Mutations in a minibinder against a RidA family protein

The target is a RidA family protein from Pseudomonadota.

Target sequence: MSQLEDKNFLNPQSMPKPFGYSQIVVTGPGRTVYVAGQIALDAQGQLVGAGDIRAQTEQVFRNLQAAMQAAGGDLGDIVKLTVFMVDVGALAIFREVRDRFIKPGPRVPASSLVQVSALFRPEFLIEIEAIGHVAA

Starting binder sequence: RAAFVQRLKAKGTLTAEDYYELYEVYYEVFDEFKAAEEGGSPGDRARAAELLQLLKVIYELLSAYEIAQWRASQ

Co-folded model of the target and the binder:
Amino acid sequence: MSQLEDKNFLNPQSMPKPFGYSQIVVTGPGRTVYVAGQIALDAQGQLVGAGDIRAQTEQVFRNLQAAMQAAGGDLGDIVKLTVFMVDVGALAIFREVRDRFIKPGPRVPASSLVQVSALFRPEFLIEIEAIGHVAA
Amino acid sequence: RAAFVQRLKAKGTLTAEDYYELYEVYYEVFDEFKAAEEGGSPGDRARAAELLQLLKVIYELLSAYEIAQWRASQ
């Protein structure tokens, strides 16, 4: 009898080789968590890291962690990230910060990353929404 | 591996083969960095600092290739 995992990370050879993300994440029984797009505001609604993509990305990941913890999980329970950046020239900084919060490896979220012309306010440089799964 | 990364930095433009090889080096260096970071001795901290400096170059090279590919597709 096979053991069922709460999350299965699949990268079939019939799809392009992924770099830094999973092509597919399949979840078992549990709760699906939808995290609204996070921007670099702290719990008091104050901007963290004006003009500073590194500081803004760190605050966004702290907000994602707080959201997953409130739902009964943690960052390791994120199965999908969607990243909106105003300047993909900052990709190296994003990767460096992400790796401090979500370790690279075989069990990483599915991901989309896109450059956008603007976010909700011009001072925001990055926004990240997430989908999580907390096992039953 | 440091020599390989420095050779790629000096080369300036990576081939797809360079990028694939560099991605394997990235995973290896990251794992060693995390192991050193968790070690706690002064030697471990010095090693982690060296590996972090190497990782920062790797991050820049990987991202430069990816951005160039994205821009070429526009």
């Amino acid at each position: 009898m096979s053991q069922l995992e709460d999350k299965n990370f699949l990268n079939p050879q019939s799809m392009p080789k992924p770099f830094g993300y999973s092509q597919i994440v399949v979840t078992g029984p549990g709760r699906t968590v939808y995290v609204a797009g996070q921007i670099a505001l702290d719990a008091q609604g104050q901007l963290v890291g004006a003009g500073d993509i590194r500081a803004q990305t760190e605050q966004v990941f702290r907000n994602l962690q707080a959201a997953m913890q409130a739902a009964g999980g943690d960052l390791g329970d994120i199965v999908k990230l969607t990243v909106f950046m105003v300047d993909v020239g900052a990709l190296a900084i994003f990767r460096e910060v992400r790796d401090r919060f979500i370790k690279p490896g075989p069990r990483v979220p599915a991901s989309s990353l896109v450059q956008v012309s603007a976010l909700f306010r011009p001072e925001f440089l990055i926004e990240i929404e997430a989908i999580g799964h907390v096992a039953a | 591996r440091a020599a390989f990364v420095q050779r790629l930095k000096a080369k300036g433009t990576l081939t797809a083969e360079d990028y694939y090889e560099l991605y394997e080096v990235y995973y290896e260096v990251f794992d060693e960095f995390k192991a050193a970071e968790e070690g706690g001795s002064p030697g471990d901290r010095a090693r982690a600092a060296e590996l972090l400096q190497l990782l920062k170059v790797i991050y820049e090279l990987l991202s430069a290739y990816e951005i160039a590919q994205w821009r070429a597709s526009q």

All structures and binding effects described here are predicted by computation, and none has been measured.

Mutant 1. Y26→K and Y59→F, in the binder's second and third helices, are together predicted to be very harmful. In the starting design, each tyrosine hydrogen bonds to target D99. Y26 also rests against target P104, while Y59 lies along target R95, E96 and D99. The mutant cannot be placed reliably on the target. Removing the hydroxyls that meet the aspartate is a plausible cause, but the pair does not separate the two effects. The starting design is kept.

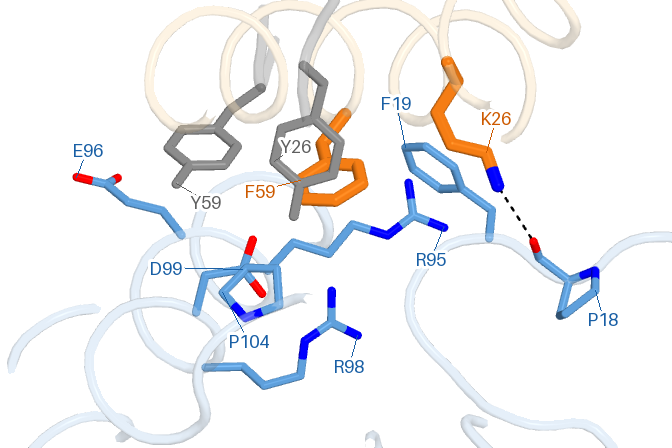
Y26→K and Y59→F with target P18, F19, R95, E96, R98, D99 and P104, showing old side chains in gray, new ones in orange and target residues in blue. In every panel, a dashed line is a polar contact in that particular model; some don't hold up in repeat predictions, and the text doesn't count them.

Mutant 2. E60→F, in helix 3, is predicted to be strongly harmful and is dropped. The glutamate only grazes target A92, and the phenylalanine does the same. The mutation trades a negative charge for a large hydrophobic ring at the edge of the interface, but the contacts do not explain the size of the loss.

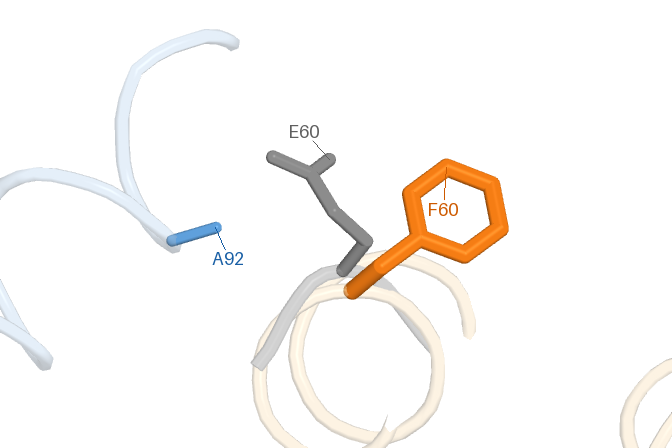
E60→F beside target A92.

Mutant 3. The prediction for L62→M with I67→E, both in helix 3, is very harmful. Binder L62 makes only glancing contact with target R95, whereas I67 sits against target V88, G89 and L91. The mutant's position on the target is uncertain. A carboxylate would probably be costly against that nonpolar patch, although the methionine may contribute too. Neither mutation is kept.

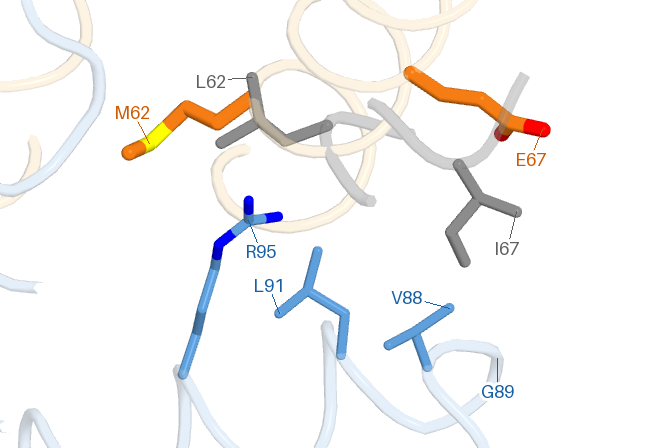
L62→M and I67→E with target V88, G89, L91 and R95.

Mutant 4. Y26→K on its own is predicted to be very harmful. The lysine replaces the hydrogen bond to target D99 with a salt bridge, but it gives up the contact with target P104 and brings a positive charge close to target R98. Binder S63 also loses its hydrogen bond to target R95. Pairing with the aspartate apparently cannot make up for the lost ring and the nearby repulsion. Y26 stays.

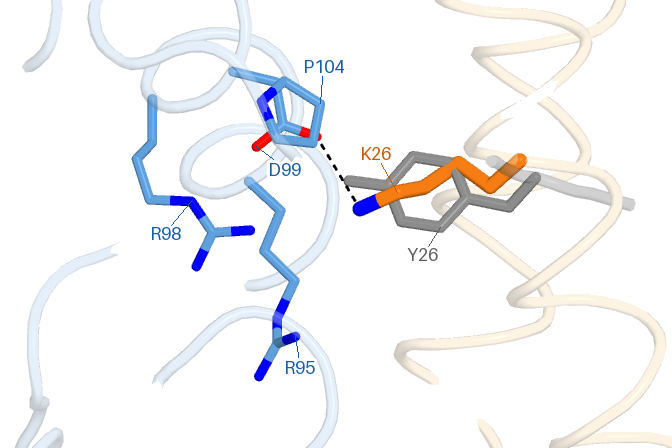
Y26→K with target R95, R98, D99 and P104.

Mutant 5. Combining E60→Y and L62→E in helix 3 is predicted to be severely harmful, so both are discarded. The original residues just brush target A92 and R95, respectively, and the mutant yields no trustworthy model of the complex. Such light contacts leave the loss unexplained. An aromatic residue at binder position 60 fares poorly in mutant 2 as well, but here its effect is mixed with that of L62→E.

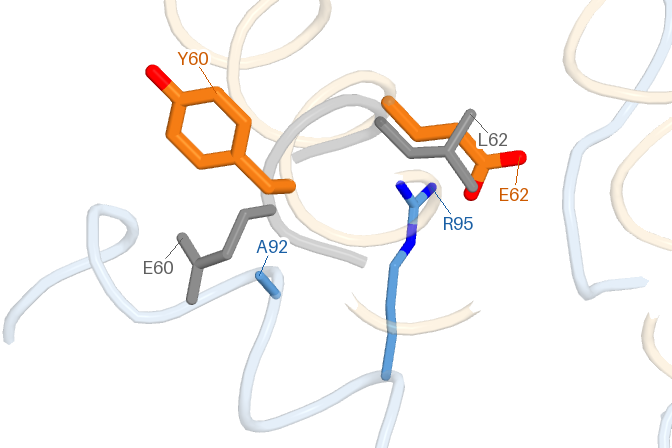
E60→Y and L62→E with target A92 and R95.

Mutant 6. Y26→T is predicted to be very harmful and is set aside. The mutant has no dependable placement, so its contacts are unknown. Threonine keeps a hydroxyl, but it is probably too short to reach target D99 and cover target P104 as tyrosine does. Its branched side chain also suits a helix less well. Taken with the lysine result, this suggests that a polar group alone is not enough here.

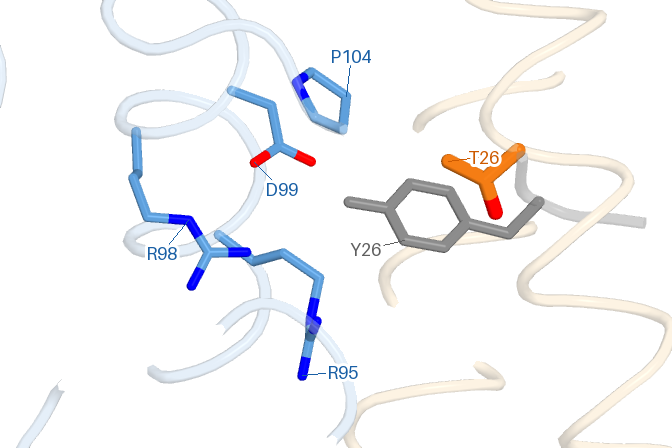
Y26→T with target R95, R98, D99 and P104.

Mutant 7. K56→R and I67→P, both in helix 3, make a pair predicted to be strongly harmful. Beforehand, binder K56 only skims target E96, and I67 covers target V88, G89 and L91. Afterward, the model settles on no clear arrangement. Proline lacks the backbone amide hydrogen that a helix uses, so it may distort this stretch as well as removing the isoleucine's packing. The pair is not carried forward.

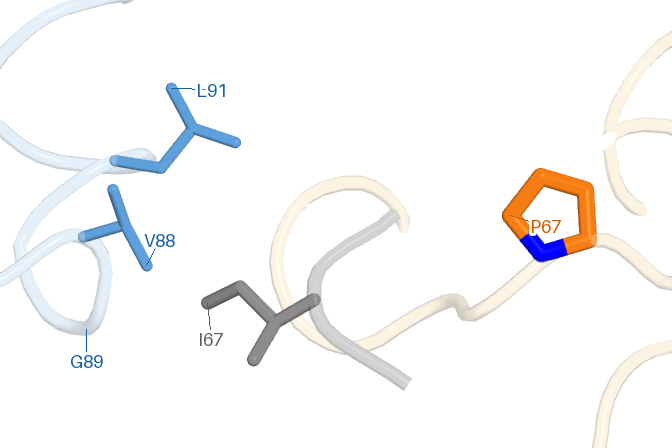
I67→P with target V88, G89 and L91, with the mutant overlaid on the earlier design's pose.

Mutant 8. Y23→M in helix 2 with W70→Q in helix 3 is predicted to be very harmful. Binder Y23 lies against target F19 and hydrogen bonds to the backbone of target G20, while W70 rests on target V88 and Q115. The mutant's contacts cannot be assigned with confidence. Methionine has no hydroxyl and glutamine offers far less nonpolar surface than tryptophan, so either could be responsible. The start remains the best design so far.

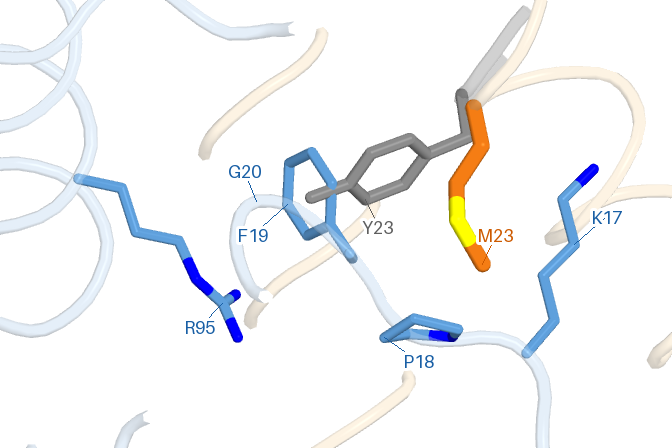
Y23→M with target K17, P18, F19, G20 and R95.

Mutant 9. Y20→E in helix 2 with K56→R in helix 3 is predicted to be helpful. Binder E20 keeps the tyrosine's contact with target F19 and adds a salt bridge to target K17. Where the lysine hardly reaches target E96, binder R56 lies against it and forms a salt bridge, despite coming near the positive charge of target R54. Better charge pairing probably explains the gain, though neither mutation is tested alone. Both are carried forward, and this becomes the best design so far.

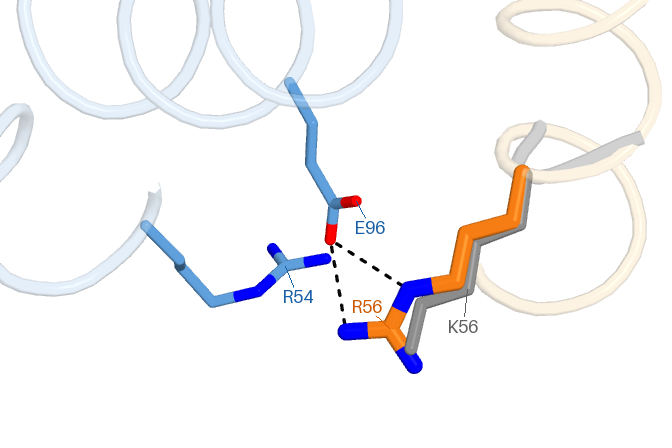
K56→R with target R54 and E96.

Mutant 10. L52→Y, in helix 3, is predicted to be harmless, leaving the design about level with the best so far. The leucine only brushes target E96, whereas the tyrosine lies against it and donates a hydrogen bond. Binder I67 gains contact with target V88, but binder R56 loses its packing against target E96. The tyrosine and arginine may be competing for the same glutamate, so that gain and loss cancel. L52 is retained.

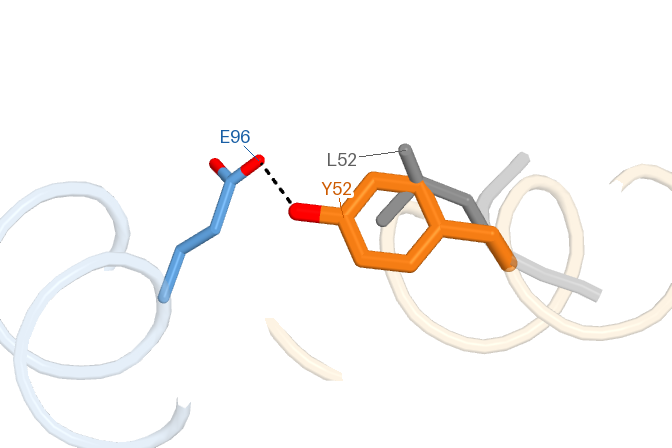
L52→Y beside target E96.

Mutant 11. Together, E20→I and Y26→K in helix 2 are predicted to be harmful. Isoleucine still touches target F19 but cannot keep the salt bridge to target K17. Lysine again pairs with target D99, sits near target R98 and leaves target P104. Binder Y59 and E60 gain contact with target A92, but S63 loses its hydrogen bond to target R95, E66 its contact with target L91, and I67 its contact with target G89. Mutant 4 suggests that the lysine accounts for at least part of the loss. Neither mutation is adopted.

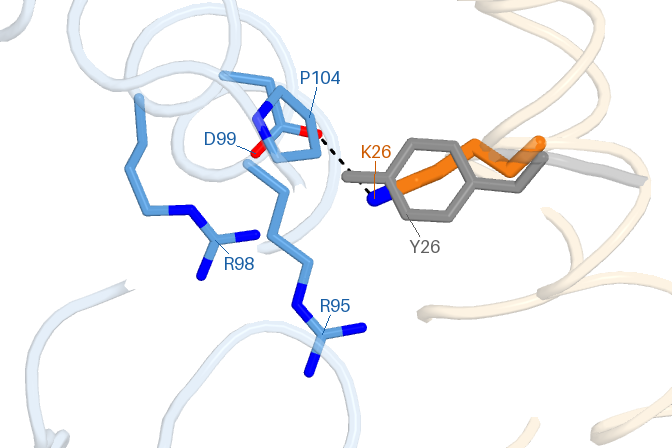
Y26→K among target R95, R98, D99 and P104.

Mutant 12. S63→E, in helix 3, is predicted to be very harmful. The serine fits against target L91 and A92, hydrogen bonding to the backbone of A92 and to target R95. Glutamate still touches target L91 and A92 and bonds to their backbones, but the bond to R95 disappears. Binder Y59 also loses its packing against target D99, and I67 comes away from target G89 and L91. The longer side chain probably props apart a close-fitting region, and the serine stays.

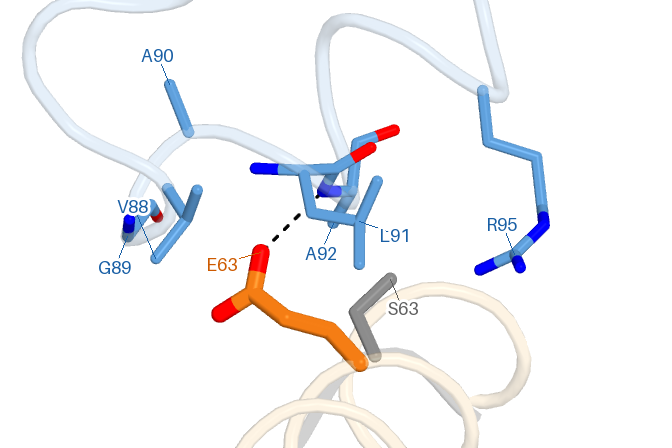
S63→E with target V88, G89, A90, L91, A92 and R95.

Mutant 13. For F30→L in helix 2 with R56→D in helix 3, the prediction is strongly harmful. Binder F30 normally covers target D99 and P104, and R56 pairs with target E96. No reliable complex emerges for the mutant. Aspartate would be expected to repel that glutamate, and leucine may fill the ring's space poorly, but their shares are unknown. Both are dropped.

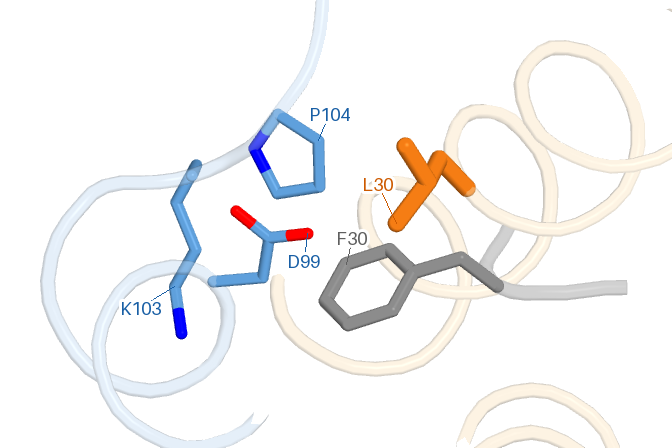
F30→L with target D99, K103 and P104.

Mutant 14. Y26→P in helix 2 with E66→S in helix 3 is predicted to be severely harmful and is not kept. The mutations remove the tyrosine that meets target D99 and P104, along with the glutamate that touches target L91 and forms a salt bridge with target R95. Where the mutant would sit is unclear. Proline may also bend helix 2, and serine cannot supply the missing charge.

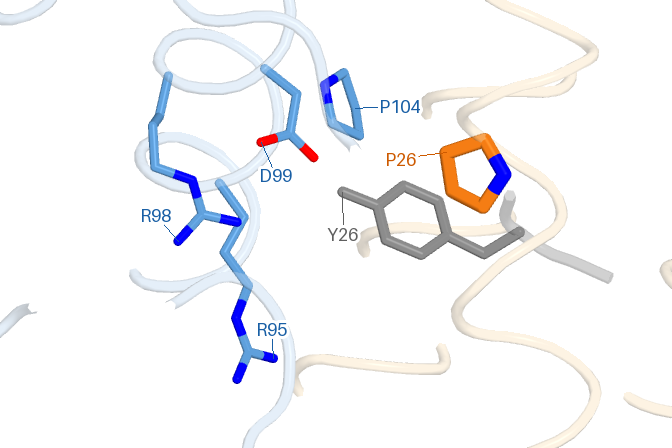
Y26→P with target R95, R98, D99 and P104.

Mutant 15. Pairing Y23→V with I67→S is predicted to be very harmful. Valine still touches target F19 but loses the contact and backbone hydrogen bond with target G20. Serine makes no lasting contact where isoleucine meets target G89 and L91. The binder shifts, with Y19 and E20 losing their packing against target F19, and E66 against target L91. Shrinking side chains on both helices seems to unsettle their neighbors too. The best design so far is unchanged.

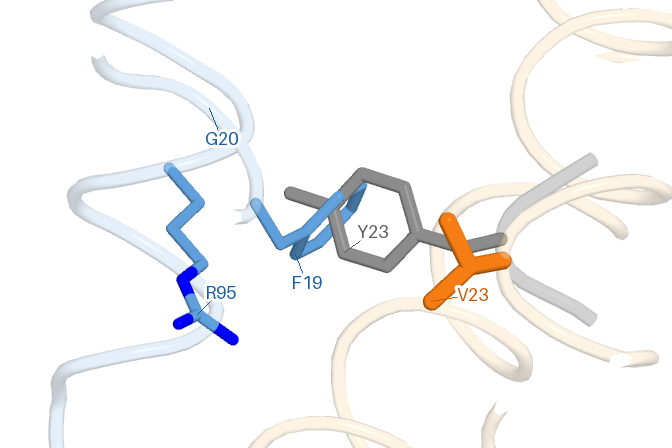
Y23→V with target F19, G20 and R95.

Mutant 16. E66→D, in helix 3, is predicted to be helpful. Aspartate keeps the salt bridge to target R95 and gives up the contact with target L91, while binder Y59 gains contact with target A92. The charge seems to matter more here than the packing, and a shorter side chain may let the helix settle more comfortably. The mutation joins E20 and R56 in the best design so far.

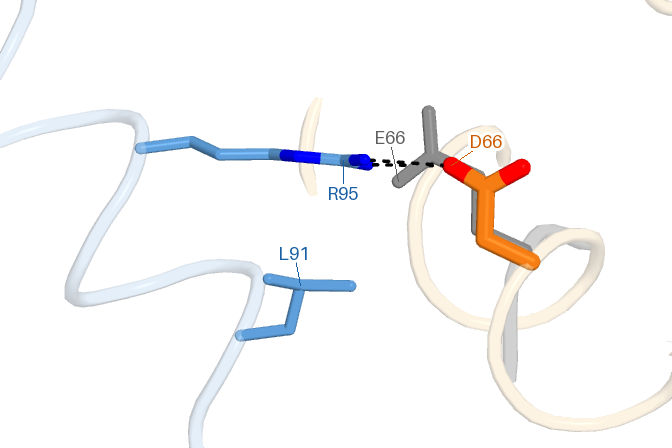
E66→D with target L91 and R95.

Mutant 17. R1→M in the opening loop and Q6→E in helix 1 are predicted to be harmless, with essentially no change. Neither position has a persistent contact with the target before or after, which probably explains why the shift in charge matters so little. They are not carried forward.

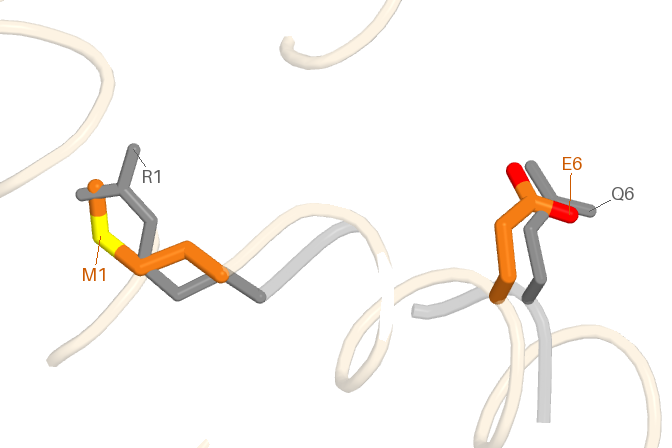
R1→M and Q6→E, with no target residue near enough to draw.

Mutant 18. Y23→H with I67→R is predicted to be strongly harmful. Histidine stays against target F19 but does not make the hydrogen bond to the backbone of target G20, and binder E20 loses its contact with F19. Arginine merely skims target V88, G89 and L91, whereas isoleucine sits firmly against the latter two. A shorter ring and a charge over a nonpolar patch could each contribute. Both mutations are discarded.

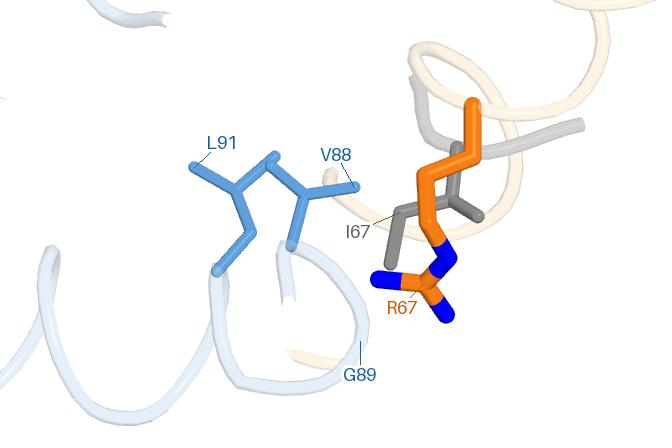
I67→R with target V88, G89 and L91.

The best design overall is mutant 16, which carries Y20→E, K56→R and E66→D. It is predicted to be far better than the start, and its interface is modelled with confidence.

Final binder sequence: RAAFVQRLKAKGTLTAEDYEELYEVYYEVFDEFKAAEEGGSPGDRARAAELLQLLRVIYELLSAYDIAQWRASQ

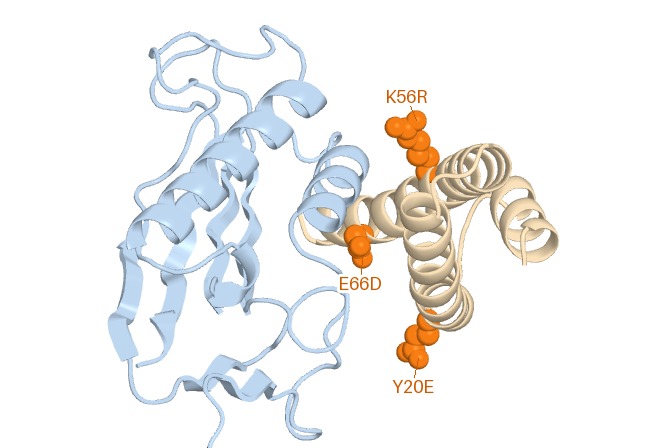
The whole final complex, with the target in pale blue, the binder in pale orange and the side chains that differ from the start as orange spheres.

Against this target, the predictions favor an aromatic face on binder helix 2. Y19 and Y23 meet target F19, with Y23 also bonding to the backbone of target G20, while Y26, Y27 and F30 gather around target P104. Binder Y26 and, from helix 3, Y59 hydrogen bond to target D99. Further along helix 3, the predictions favor a small polar S63 against target L91, A92 and R95, a hydrophobic I67 on target G89 and L91, and a broad W70 on target V88 and Q115. Single mutations support Y26 and S63 directly. The case for the others rests on paired mutations or on modelled contacts alone.

Around this core, the predictions favor complementary charges: binder E20 for target K17, R56 for target E96, and D66, in preference to the longer glutamate, for target R95. They disfavor lysine or threonine at binder position 26, glutamate at 63 and, for unclear reasons, phenylalanine at 60. Every pair that puts a charged or polar residue at 67, or a proline in either contacting helix, also fares poorly. A new salt bridge appears worthwhile when it leaves the aromatic and hydrophobic core of the interface in place.